Client: The target is a putative endonuclease.

Target sequence: MTRINVVPTTELTNKHLMAEYRELPRIFTEVKKKVINGISVNDLTQPEHYKMGQGHVMFFMSRCGWLIHRYVMLHDELIRRGYSLNDEMYTSIVNGVNDIPMEFMDWYEPTDSAMTINRARITDRLNN

Starting nanobody, numbered sequentially along the chain: QVQLVESGGGVVQTGDSLMLSCTVSGHISSRATIGWFRQTPRKQREFVAAIFLSPNIPIYGNSVKGRFTVSRDNAKNMVYLRMNSLKPEDTAVYFCAVALGNSDGLFSAELWDYWGQGTQVTVSS

Predicted structure:
Amino acid sequence: MTRINVVPTTELTNKHLMAEYRELPRIFTEVKKKVINGISVNDLTQPEHYKMGQGHVMFFMSRCGWLIHRYVMLHDELIRRGYSLNDEMYTSIVNGVNDIPMEFMDWYEPTDSAMTINRARITDRLNN
Amino acid sequence: QVQLVESGGGVVQTGDSLMLSCTVSGHISSRATIGWFRQTPRKQREFVAAIFLSPNIPIYGNSVKGRFTVSRDNAKNMVYLRMNSLKPEDTAVYFCAVALGNSDGLFSAELWDYWGQGTQVTVSS
């Protein structure tokens, strides 16, 4: 459902770029729900590495510092490609990250292995 | 073009606090990142903390999370690093840096575009 790419935004098709931009903020919503319910980052059952399928979203829930950076990169690439985007929605999402506790705001640097997994999935979707 | 000047370094004792300042001269994009690295002799520069200028989000390295705070004063073109609960392991030359582009390589010093001269922080036992 929610799918986060880790390859550079310039590698994505228009369809994949727009889909990720629309879907990514759902992770912020899920993290905020966990925070409201008293769940800490230590309570998360996260996979160790970037993966597709089960655990994909859970991997990112502690890495919201990178996710907001990714969101800005997606936004800027869509603007560069000539899209008109909803400024109020963008501003609301960006400001809403301030409600996320620092323990969930980790950085992430995609590895070569993570990019290989992501590129394989992208290729598979383009062939289907 | 862009010049960075650090200040506030010095010698302190374990458990003390210290605040470093970085003055940024010149024009930088609102998408730039301003950050702090530190270096001990014979080691690579280690990422400490950074702040995105827009959307003004701080990011911390694991070794300093919870102890250090990065912040920004737009009116004065200054970025600060408040260092609390200092340990001897924090002893290093601290560098202010600017990254102009949107890069995933926040921890990779070679991807940062401008650097200050550095300021020494020494934490005694």

Consultant: All structures and binding effects here come from computation rather than measurement.

Client: What do P55Q and L106H do to the nanobody?

Consultant: Predicted binding is much weaker, with no reliable pose. Originally, P55 in CDR2 rests on target V72 and V94, while L106 in CDR3 lies against target W107 and makes a backbone hydrogen bond to E109. Polar replacements may suit these greasy surfaces poorly.

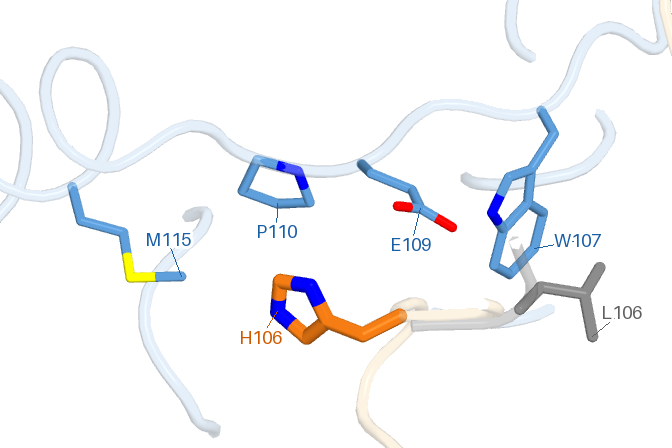
L106H, overlaid on the earlier pose near target W107 and E109, with the old side chain gray, the new orange and target residues blue. Here and below, any dashes link polar atoms that lie close in one sampled model; the text counts only contacts that most of the models share.

Client: And P55G with F107P?

Consultant: Computed binding drops sharply, and the placement is uncertain. Binder F107 normally leans on target W107 and E109, with a backbone hydrogen bond to the latter. Proline lacks both the aromatic ring and a backbone NH, while glycine removes the rigid ring at 55. Either could matter.

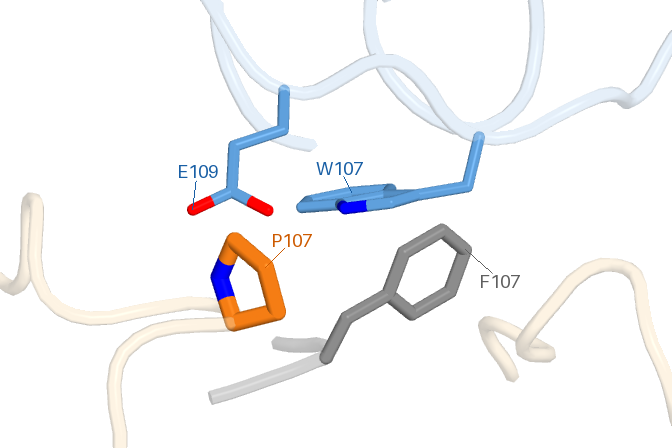
F107P beside target W107 and E109.

Client: What about I57L, I59K and S103I?

Consultant: They are expected to reduce affinity greatly, leaving no dependable pose. In CDR2, I57 ordinarily touches target I68, and I59 touches target G65 and W107. In CDR3, S103 forms a backbone hydrogen bond with target H69. Burying lysine's charge could be costly, but it isn't tested alone.

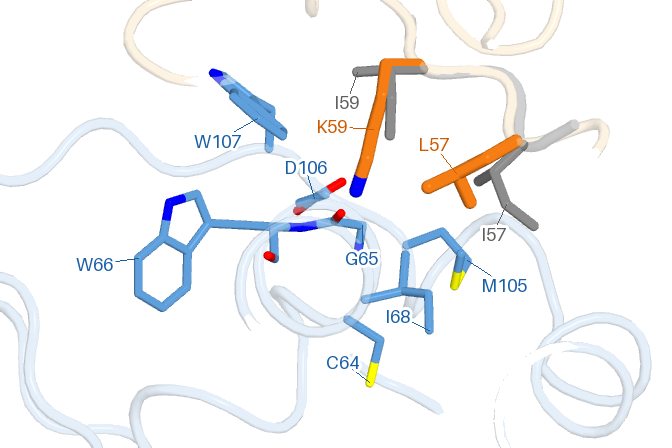
I57L and I59K, overlaid on the earlier pose near target G65, I68 and W107.

Client: Suppose we pair S103R with L106I?

Consultant: Predicted binding is far weaker, again without a trustworthy pose. A long arginine may fit badly where serine meets target H69, or isoleucine's branching may disturb the loop beside target W107.

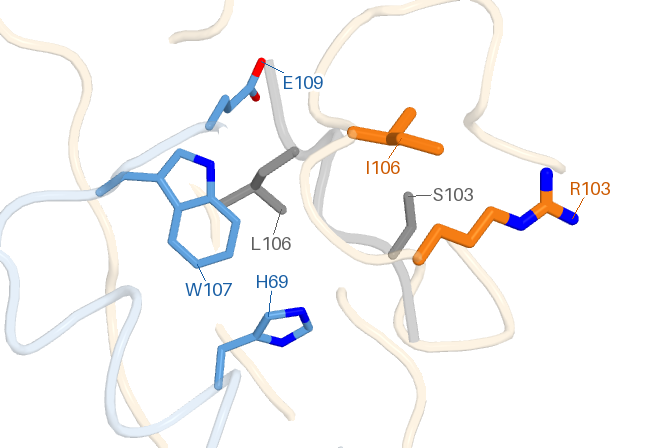
S103R and L106I, overlaid on the earlier pose near target H69, W107 and E109.

Client: How do S103N, F107L and S108H fare?

Consultant: Computed binding goes down. Binder N103 keeps the bond to target H69, and H108 hydrogen-bonds to target E109, which serine only grazed. L107 still touches target W107 and E109 but loses its backbone bond. The new bond evidently doesn't offset the combined changes.

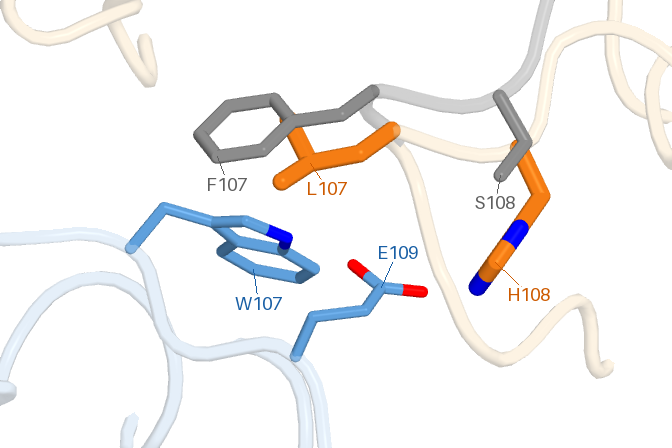
F107L and S108H beside target W107 and E109.

Client: What happens with P55T and L106F?

Consultant: This variant is expected to reduce affinity substantially. Binder T55 keeps target V94 but loses V72. F106 reaches target H69 as well as W107, yet gives up the backbone bond to E109. Binder R31 also leaves target V72, and binder D104 leaves target W66 and P110, suggesting a wider disturbance.

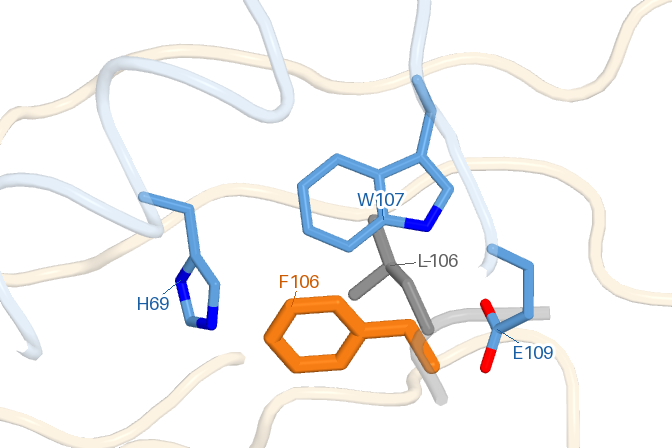
L106F beside target H69, W107 and E109.

Client: And F52L, N102L and F107Y together?

Consultant: Predicted binding is stronger, so this becomes the working design. In CDR2, L52 keeps target H69 and trades W107 for V72. In CDR3, L102 covers target V72, M73 and D76, where asparagine met only M73. Y107 retains its packing without the backbone bond. Framework N62 gains target D106 and W107, though some other contacts disappear. Better nonpolar coverage of the helix may help, but the credit is shared.

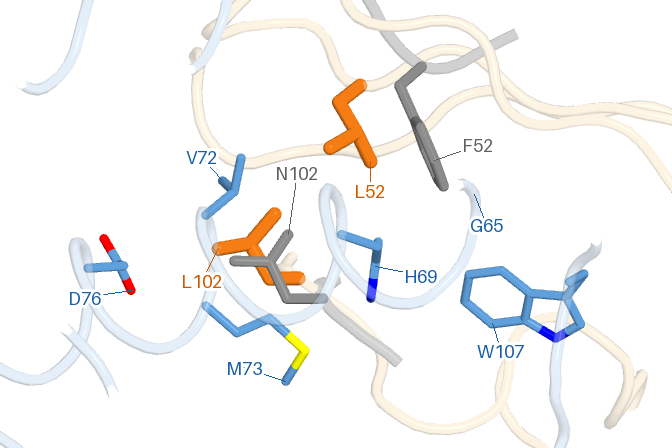
N102L and F52L near target H69, V72, M73, D76 and W107.

Client: From there, what about D104G and Y107F?

Consultant: Computed binding falls steeply, and no pose is convincing. Binder D104 was resting on target P8 and M73; glycine removes that side chain and may loosen CDR3. Phenylalanine at 107 was compatible with the starting pose, which makes D104G the likelier cause.

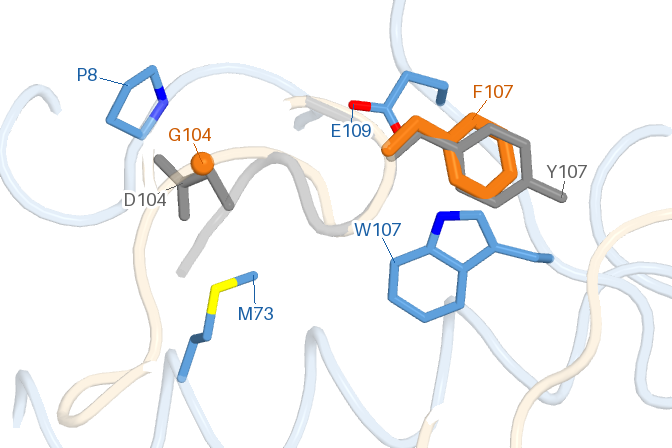
Y107F and D104G near target P8, M73, W107 and E109.

Client: What do P55R, G105N and L106I give?

Consultant: Much weaker predicted binding, with no settled pose. Arginine brings bulk and charge to proline's spot on target V72 and V94. Binder G105 scarcely touched target E109, but replacing it, or L106 against target W107, could reshape the loop.

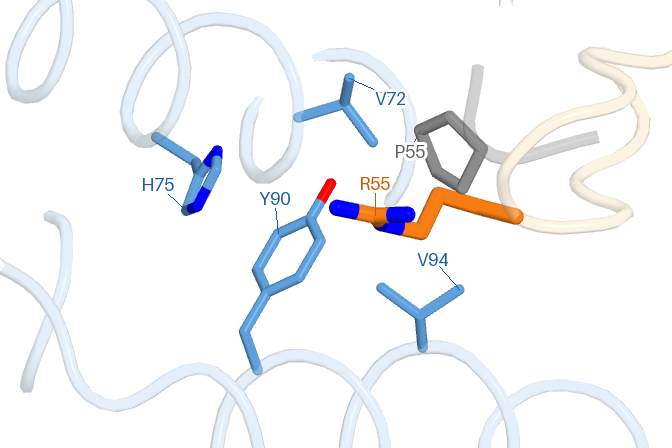
P55R near target V72, H75, Y90 and V94.

Client: And L106I with Y107N?

Consultant: Computed binding is essentially unchanged, and the working design stays. Binder I106 preserves the contact with target W107, so isoleucine can be tolerated here. N107 loses tyrosine's contact with that tryptophan but hydrogen-bonds to target E109, perhaps an even trade.

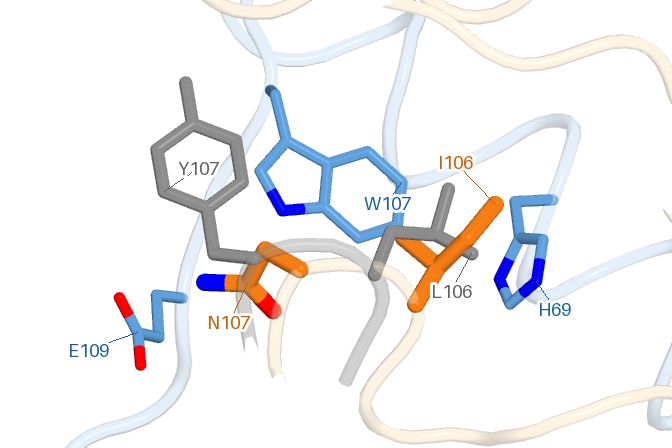
Y107N and L106I near target H69, W107 and E109.

Client: How about L52F with G105P?

Consultant: The pair is expected to reduce affinity markedly. Binder F52 swaps target V72 back for W107, and P105 now presses on target E109. In the framework, N62 loses target D106 and W107, and K65 loses target M105. The larger ring or stiffer loop may shift the nanobody.

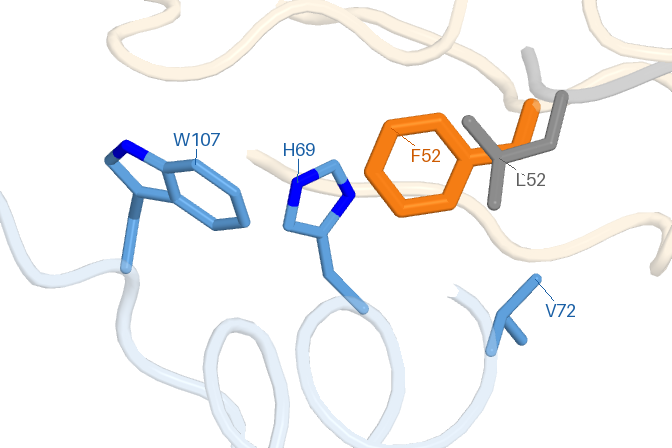
L52F beside target H69, V72 and W107.

Client: What comes of I57L and S108R?

Consultant: Computed binding goes up, and both mutations join the working design. The contacts don't explain why: binder L57 keeps target I68 but loses V94, and R108, like serine, only brushes target E109. Binder D104 and Y107 also shed contacts. Arginine's attraction to the nearby glutamate is only a possibility.

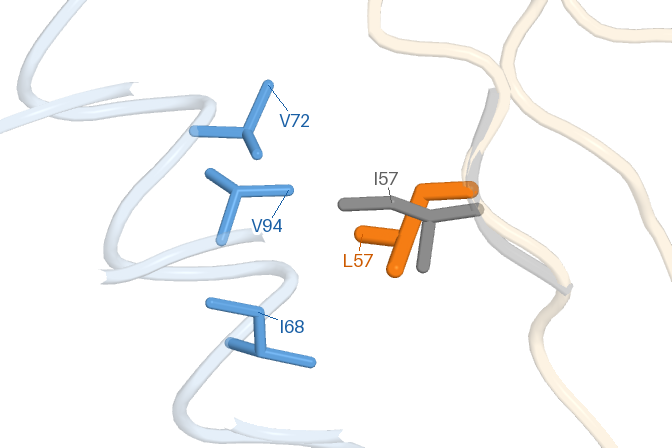
I57L near target I68, V72 and V94.

Client: And P55V, L57I and S103D?

Consultant: Predicted binding is weaker. Binder V55 adds target Y90 to V72 and V94, and I57 regains V94. D103 trades the bond with target H69 for contacts with P8 and T9, including hydrogen bonds to T9, while binder L102 leaves target D76. The new contacts may come at the cost of CDR3's fit on the helix.

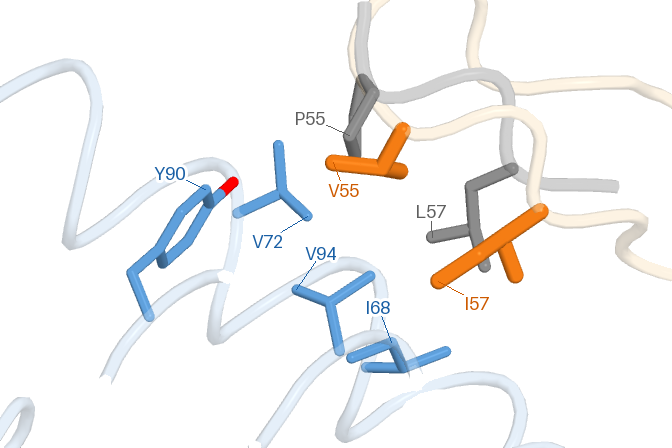
P55V and L57I near target I68, V72, Y90 and V94.

Client: What about L52G, S54T and L102P?

Consultant: Computed binding goes down a long way. Binder G52 loses target H69 and V72, P102 loses target M73 and D76, and T54, like serine, only skims the surface. Despite small gains elsewhere, removing both leucines probably leaves the helix poorly covered.

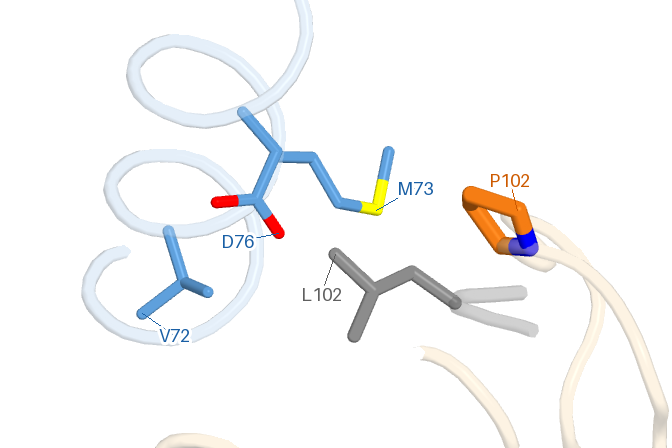
L102P near target V72, M73 and D76.

Client: And G101E with G105L?

Consultant: They are expected to enhance affinity and are carried forward. Binder E101, like glycine, has no lasting target contact, and L105 only grazes target M115. However, framework F47 now meets target W107, and binder D104 gains target P8 and a hydrogen bond to T9's backbone. Replacing two flexible glycines may steady CDR3.

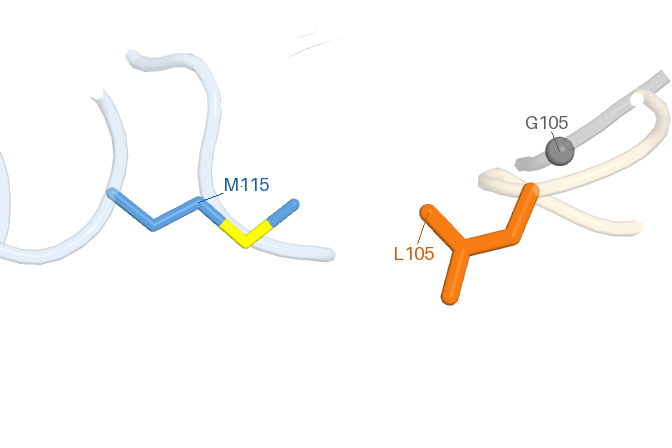
G105L near target M115.

Client: Which design is best overall?

Consultant: That one, carrying F52L, I57L, G101E, N102L, G105L, F107Y and S108R. Its predicted binding is far stronger than the starting design's, with a confidently modelled interface.

Final sequence: QVQLVESGGGVVQTGDSLMLSCTVSGHISSRATIGWFRQTPRKQREFVAAILLSPNLPIYGNSVKGRFTVSRDNAKNMVYLRMNSLKPEDTAVYFCAVALELSDLLYRAELWDYWGQGTQVTVSS

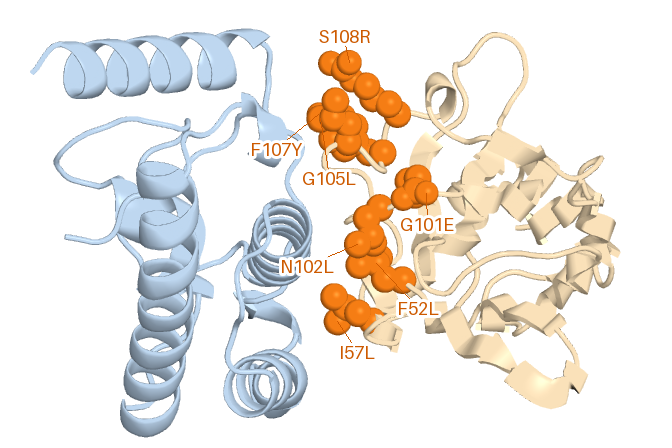
The final complex, with the target pale blue, the binder pale orange and changed side chains as orange spheres.

Client: So what does this target want from a binder?

Consultant: The predictions favor nonpolar coverage of two areas. The helical surface formed by target I68, H69, V72, M73 and V94 takes binder L52, P55, L57 and L102. The loop tryptophan, target W107, takes binder F47, I59, L106 and Y107, although isoleucine at 106 with asparagine at 107 is tolerated.

Polar partners surround these areas. Binder R31 forms a salt bridge with target D76, K65 with target D106, and D104 with target R70. Binder S103 hydrogen-bonds through backbone to target H69, and N62 to the backbone of target W107.

The predictions disfavor variants that replace binder P55 or S103, strip the side chain from 52 or 104, put lysine at 59, or put proline at 102, 105 or 107. Since these mutations always came in combinations, each warning is an inference.